The target is antigen TpF1 from Chlamydiota: MSKKTLDEAQIKTICEKLSHYLADTFVLYVKTLNYHWNMVGSQFFMYHKLLQEQYEEMAQATDELAERIRMLGHPAPGTLAQFQKLSCIEESDKIPTQEEMIRELAKIHEMLVEHGHQTIAFTDQVLDQGTSDLLVERIRFHDKQAWLLRSHFSHSG

The starting design is an 86-residue helical minibinder: SNLTPEEMSVAKLLLLVVFLIITKKHGLGYEQQEALKEKQEYLIENDAAFRQMLKDTLDRMEGMGFDEQEALAEELAERVWVIARQ

Predicted complex (target, then binder):
Amino acid sequence: MSKKTLDEAQIKTICEKLSHYLADTFVLYVKTLNYHWNMVGSQFFMYHKLLQEQYEEMAQATDELAERIRMLGHPAPGTLAQFQKLSCIEESDKIPTQEEMIRELAKIHEMLVEHGHQTIAFTDQVLDQGTSDLLVERIRFHDKQAWLLRSHFSHSG
Amino acid sequence: SNLTPEEMSVAKLLLLVVFLIITKKHGLGYEQQEALKEKQEYLIENDAAFRQMLKDTLDRMEGMGFDEQEALAEELAERVWVIARQ
Repeated sequence: MSKKTLDEAQIKTICEKLSHYLADTFVLYVKTLNYHWNMVGSQFFMYHKLLQEQYEEMAQATDELAERIRMLGHPAPGTLAQFQKLSCIEESDKIPTQEEMIRELAKIHEMLVEHGHQTIAFTDQVLDQGTSDLLVERIRFHDKQAWLLRSHFSHSG
Repeated sequence: SNLTPEEMSVAKLLLLVVFLIITKKHGLGYEQQEALKEKQEYLIENDAAFRQMLKDTLDRMEGMGFDEQEALAEELAERVWVIARQ
């Protein structure tokens, strides 16, 4: 008796979850660029460098997420309007303080860790280990970035 | 600590930039990165000379342009990498 591969309902669910994750990754990427460009403060060099490393990695990650959706046979979201509709991340035209920027970015990285775990719960259940493996990599990255962003606040909160 | 809470906060941020430089330059895998993180956390909490090295670097960076600050951070990263591998 042959084992069944993913059925179309399972594939659709995976691609919907990945599309939300991709959209959140893209909005975080844009938010990180915005703060990289507009940050002022005494720690400018250090945060400028840190945020550049983050948005460069996330630019590559959006491609990896989109390609996984395509490998599963579904169109990937690829317009700003689609990302805005799919993402749960709030955006603002105002420029926060340096500390507010860093705390906000850390919180969003933590959200992507949580959402990655939620998606893995499904992809593990249906034995889509290719998607699970990709999301483990995303979780490790975002968890590390949240740690990096919060590290100088660790004793004061 | 030989640093104020504010100085320690900034020193931790510099050490974070150093961590990024080391991991990228030397292509550290996950376990090597965790070992480096643990060693850096130990040193900044327990080694006054290490803390002073970070503060001295920050003092030198003051008033420098971005490229000079980057060069100092790269120099510090190599010193930290040597220390961390001991």

The site is mostly helical. One stretch of the target, from Gln43 to Glu56, includes Phe45, Met46, Lys49 and Leu50. Another, from Arg140 to Phe153, includes Lys144, Trp147, Leu148 and His152. All structures and binding outcomes here come from computation, and none has been measured.

Each candidate carries one or more swaps in the binder and is compared with the parent sequence, the best design up to that point.

What does Leu20Gln do in the binder's first helix? The starting design has no dependable pose, so the leucine's contacts are unknown. The candidate ranks higher and becomes the parent sequence. Gln20 lies against target Leu50 and Glu53, and its polar tip may suit this partly charged surface better than leucine does.

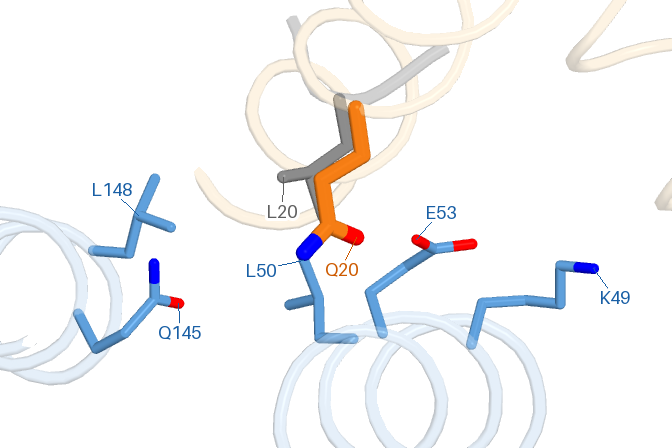
Leu20Gln near target Leu50, Glu53 and Leu148, with the old side chain gray, the new one orange and target residues blue. Dashes in these pictures mark polar contacts in a single prediction; the description keeps to bonds found in a majority of the models.

How does Leu14Tyr fare, at a first-helix position that only grazes target Met46? It underperforms in silico. The binder no longer settles into a reliable pose, perhaps because the ring fits poorly at this edge of the interface.

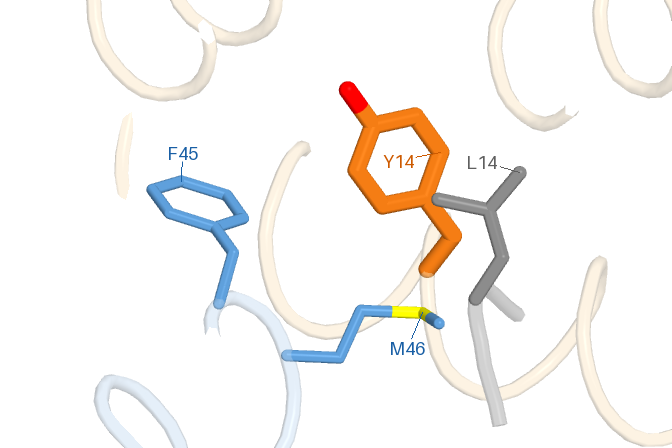
Leu14Tyr beside target Phe45 and Met46.

Gln33, in the second helix, hydrogen-bonds to target Lys144, so what follows from Gln33Glu? The swap is predicted to boost binding greatly, and it is kept. Glu33 forms a salt bridge with Lys144, and adding charge attraction at nearly the same shape probably explains the gain. Binder Leu16 also shifts from target Leu50 to His152.

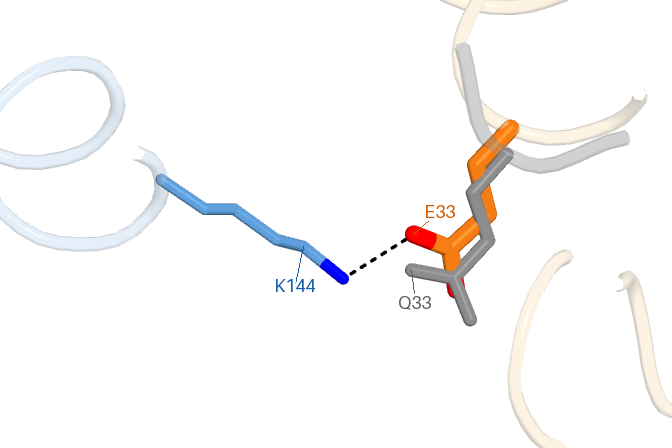
Gln33Glu with target Lys144.

What about Met61Phe, where the third helix brushes target Phe45? The ranking hardly moves, and the parent sequence stays. Phe61 does rest against Phe45, but the added contact brings no evident benefit.

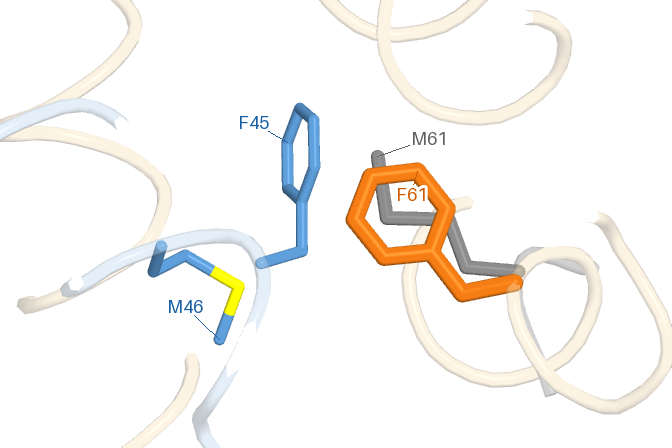
Met61Phe near target Phe45 and Met46.

Glu70, in the fourth helix, leans on target Phe45 and forms a salt bridge with Lys49. What is the effect of Glu70Arg? It is predicted to impair binding severely. Arg70 still touches Phe45, but the bridge is gone, and a positive charge near Lys49 is likely to be repelled.

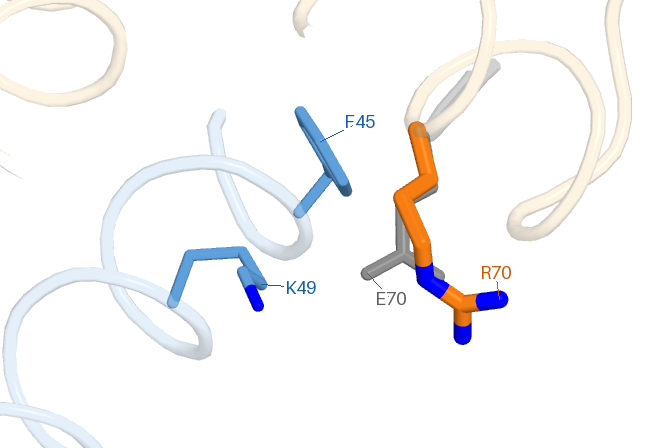
Glu70Arg with target Phe45 and Lys49.

How does Leu13Ile compare, given that this first-helix leucine nestles among target Gln43, Met46, Tyr47 and His152? It ranks far lower, and no trustworthy pose emerges. Isoleucine is the same size but branches next to the backbone, which suggests that this pocket is selective for shape.

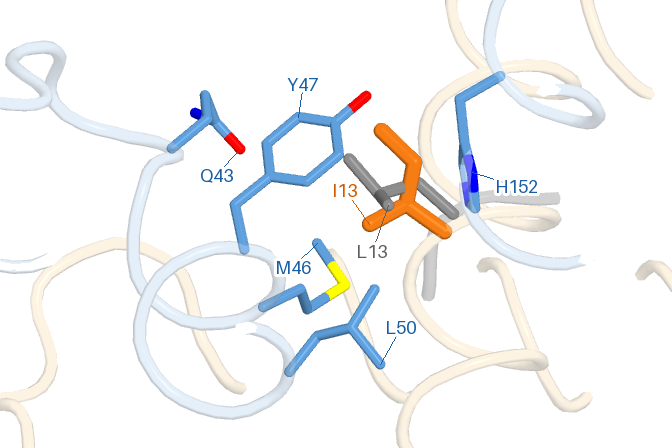
Leu13Ile among target Gln43, Met46, Tyr47, Leu50 and His152.

What happens with Glu45Asp, at a second-helix position without a lasting target contact? The candidate performs about the same in silico and is not kept. Asp45 is equally uninvolved, as might be expected when the charge is retained and there is no contact to lose.

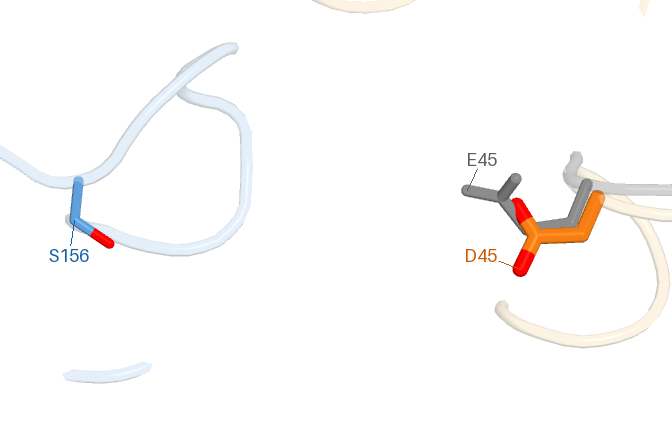
Glu45Asp with target Ser156.

Phe19, in the first helix, lies against target Lys144 and Trp147. What comes of Phe19Met? Predicted binding is greatly diminished. Met19 holds no consistent contact, binder Leu13 loses target His152, and binder Gln20 loses target Leu148, although binder Val17 reaches target Lys49. The rigid ring may brace this side of the interface in a way that a flexible chain cannot.

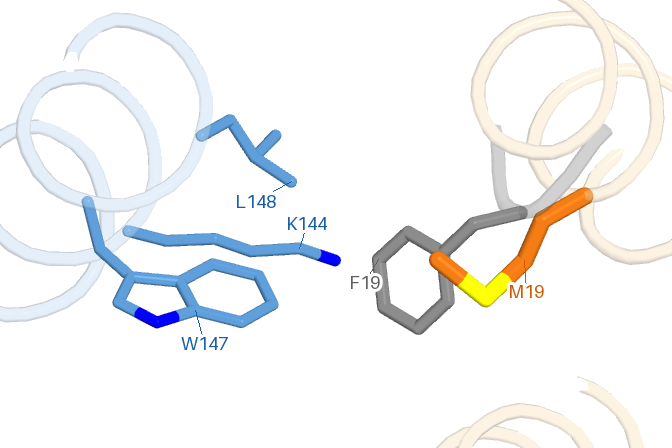
Phe19Met near target Lys144, Trp147 and Leu148.

How does Leu13Gly/Gln69Arg fare, changing both the pocket leucine and a fourth-helix glutamine that touches target Phe45? It underperforms badly in silico, with no dependable pose. Glycine would empty the pocket and can weaken a helix, but its effect cannot be separated from that of Arg69.

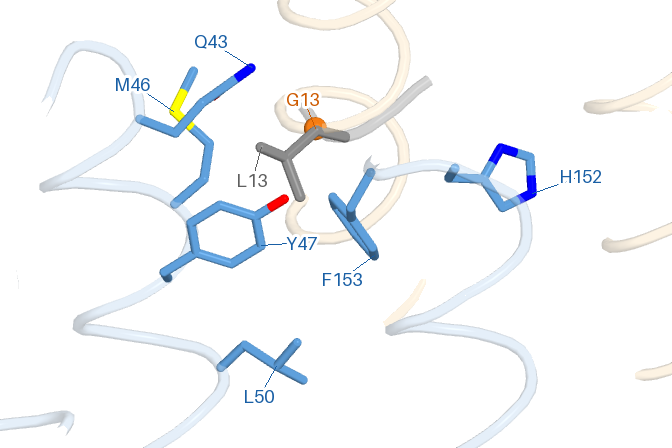
Leu13Gly among target Gln43, Met46, Tyr47, Leu50, His152 and Phe153.

Glu33 pairs with target Lys144, while Phe66, in the fourth helix, sits against target Phe44, Phe45, His48 and Lys49. Where does Glu33Tyr/Phe66Asn rank? It falls far below the parent sequence, and its placement is uncertain. The pair removes both a charge and a broad aromatic surface, and either loss could be responsible.

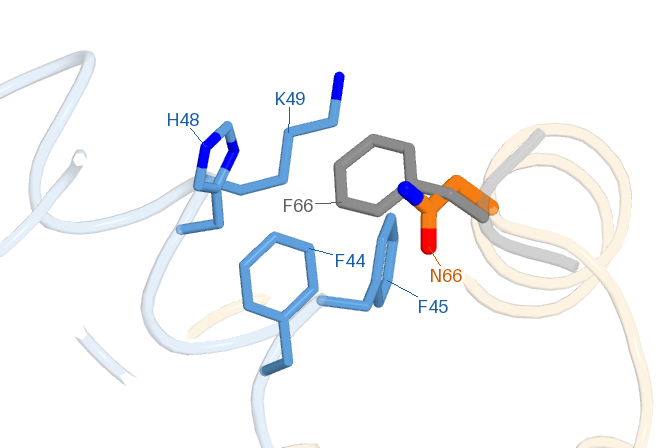
Phe66Asn with target Phe44, Phe45, His48 and Lys49.

What does Val17Trp/Glu70Tyr do, replacing a first-helix valine that touches target Met46 and Leu50 along with the acid paired to target Lys49? It is predicted to impair binding sharply, and no reliable pose is found. Tryptophan may crowd the valine's space, and tyrosine cannot supply the salt bridge, though their separate effects are unknown.

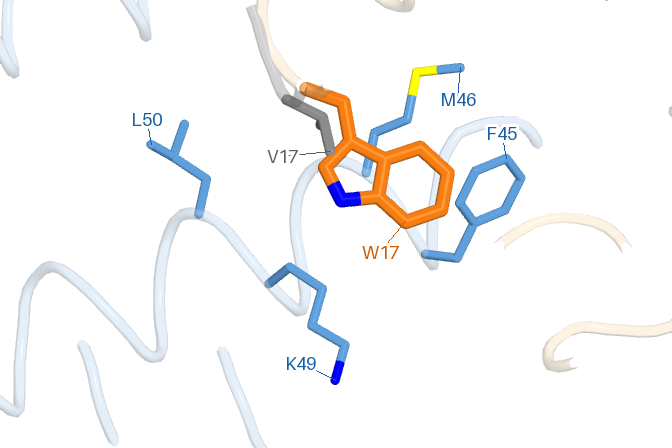
Val17Trp near target Phe45, Met46, Lys49 and Leu50.

What is the effect of Gln69Lys, where the glutamine rests on target Phe45? This candidate outperforms the parent sequence in silico and replaces it. Lys69 keeps the contact, and binder Lys24 now lies against target Glu53. Lysine's long chain and positive tip can suit an aromatic ring, but the contacts do not establish the cause.

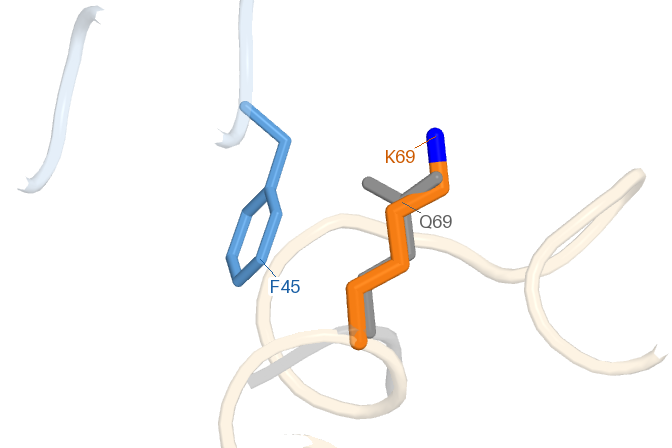
Gln69Lys beside target Phe45.

How does Glu70Trp fare in place of the glutamate that meets target Phe45 and bridges to Lys49? It ranks much lower. Trp70 touches both residues but makes no salt bridge. Together with the arginine result, this suggests that the position needs negative charge more than added surface.

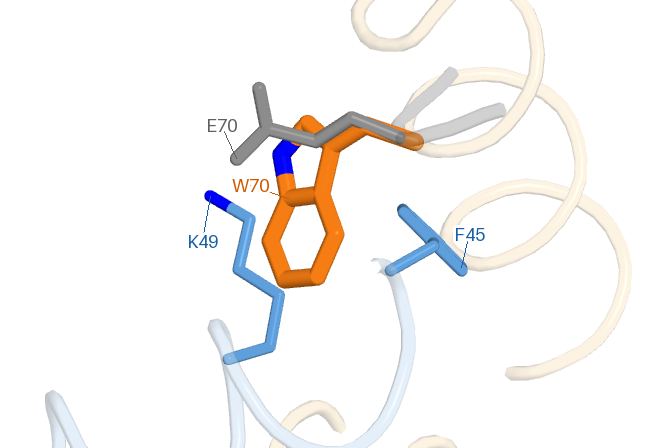
Glu70Trp with target Phe45 and Lys49.

What does Leu13Met do in the pocket formed by target Gln43, Met46, Tyr47 and His152? The swap is predicted to diminish binding greatly. Met13 keeps the first three contacts but misses His152. Binder Ser9 and Lys12 also lose His152, and binder Val10 loses target Gln43, although binder Glu70 rests more closely on target Lys49. Leucine's particular shape seems to seat this whole end of the helix.

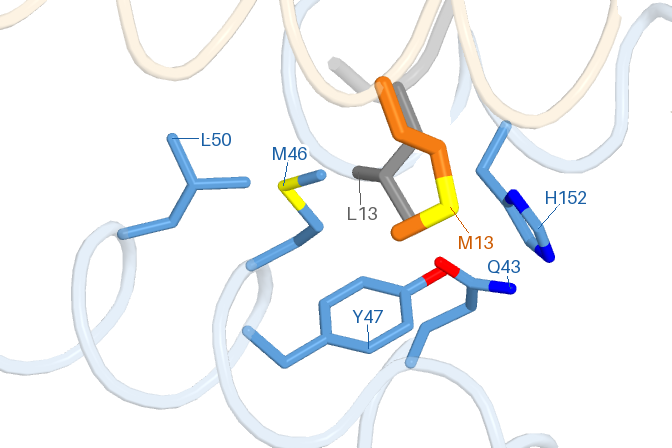
Leu13Met among target Gln43, Met46, Tyr47, Leu50 and His152.

In the current parent sequence, Leu14 lies against target Met46, so how does Leu14Val compare? It ranks lower. Val14 still reaches Met46, but binder Phe66 loses target Lys49. Since both a larger and a smaller residue do worse, leucine may be the size that best supports the neighboring packing.

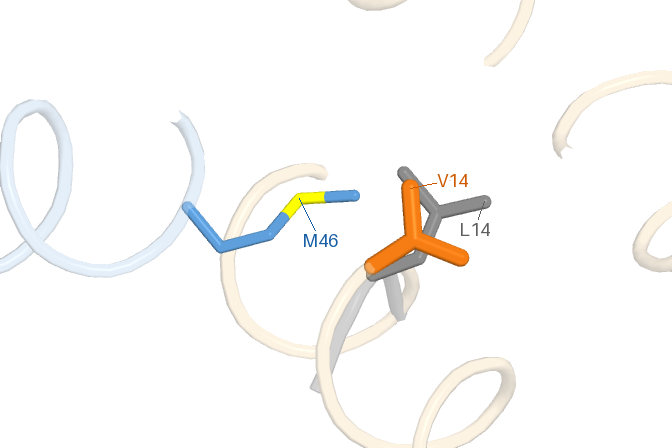
Leu14Val beside target Met46.

Leu16, in the first helix, touches target Trp147, Leu148 and His152, and Glu41, in the second, hydrogen-bonds to Trp147. What comes of Leu16Glu/Glu41Trp? The pair is predicted to improve binding and is carried forward. Glu16 stays against Leu148 and His152 and hydrogen-bonds to target Ser151 and to both the side chain and backbone of His152. Trp41 lies on Trp147 and Ser151. Meanwhile, binder Phe19 loses Trp147, and binder Lys24 stops packing against target Glu53. The new hydrogen bonds and the aromatic contact could each help, but neither swap is tested alone.

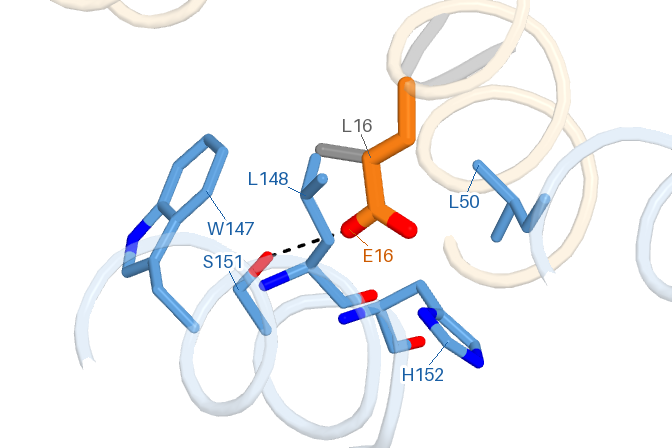
Leu16Glu near target Leu50, Trp147, Leu148, Ser151 and His152.

What about Glu33Asp/Lys37Leu, which changes the partner of target Lys144 and a second-helix lysine resting on target Trp147? The ranking is essentially unchanged, so the parent sequence stays. Asp33 keeps the salt bridge, binder Glu34 adds another to Lys144, and Leu37 still touches Trp147. Binder Val17 trades target Leu50 for Lys49, while binder Glu16 and Gln20 lose their contacts with target Ser151 and Leu148, respectively. These gains and losses may cancel.

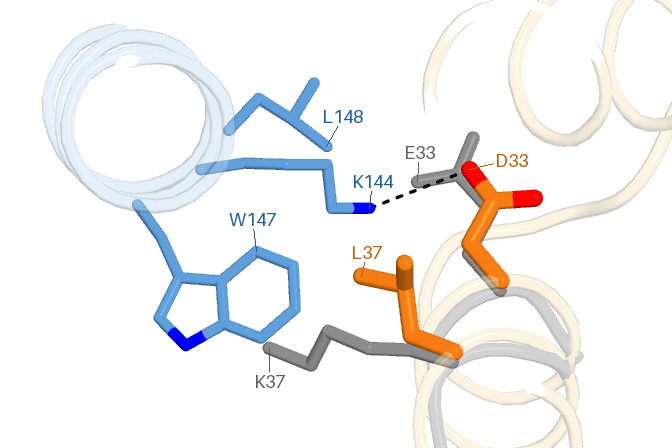
Glu33Asp/Lys37Leu with target Lys144, Trp147 and Leu148.

How does Leu13His/Tyr30Glu fare, altering the pocket leucine and a second-helix tyrosine that lies against target Arg140? It underperforms by a wide margin in silico and has no convincing pose. A polar ring probably fits the pocket poorly, in keeping with the other swaps there, but Glu30 may contribute too.

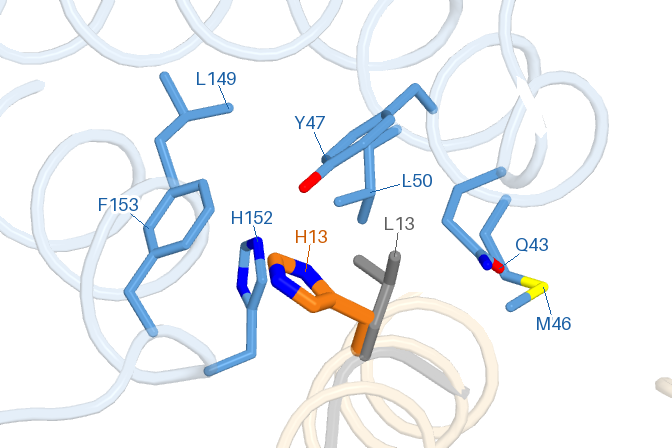
Leu13His, with the variant laid onto the earlier design's pose, among target Gln43, Met46, Tyr47, Leu50, Leu149, His152 and Phe153.

The best design overall carries Leu16Glu/Leu20Gln/Gln33Glu/Glu41Trp/Gln69Lys. It ranks far above the start, and its interface is predicted with confidence: SNLTPEEMSVAKLLLEVVFQIITKKHGLGYEQEEALKEKQWYLIENDAAFRQMLKDTLDRMEGMGFDEKEALAEELAERVWVIARQ

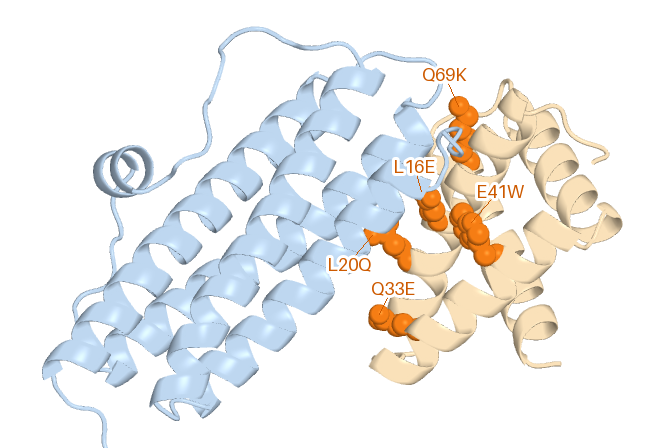
The whole final complex, with the target pale blue, the binder pale orange and side chains that differ from the start as orange spheres.

For this target, the predictions favor a closely fitted hydrophobic center on the binder's first helix. Leu13 fills the pocket at target Gln43, Met46, Tyr47 and His152, Phe19 lies along target Lys144, and Leu14 is preferred to tyrosine or valine. Val17 on target Met46 and Leu50, and Phe66 on the patch around target Phe45, also belong to the interface, though they are changed only in paired swaps.

Around that center, the predictions favor acids at binder positions 33 and 70, facing target Lys144 and Lys49. They also favor polar Gln20 near target Glu53, Lys69 on target Phe45, and Glu16 with Trp41 as a pair along target Trp147, Ser151 and His152. In the final model, binder Lys24 adds salt bridges to target Glu53 and Glu56.

The swaps to avoid, by these predictions, are those that reshape Leu13, remove the ring of Phe19 or give up the negative charge of Glu70. Extra contact alone, as at binder position 61, need not improve predicted binding.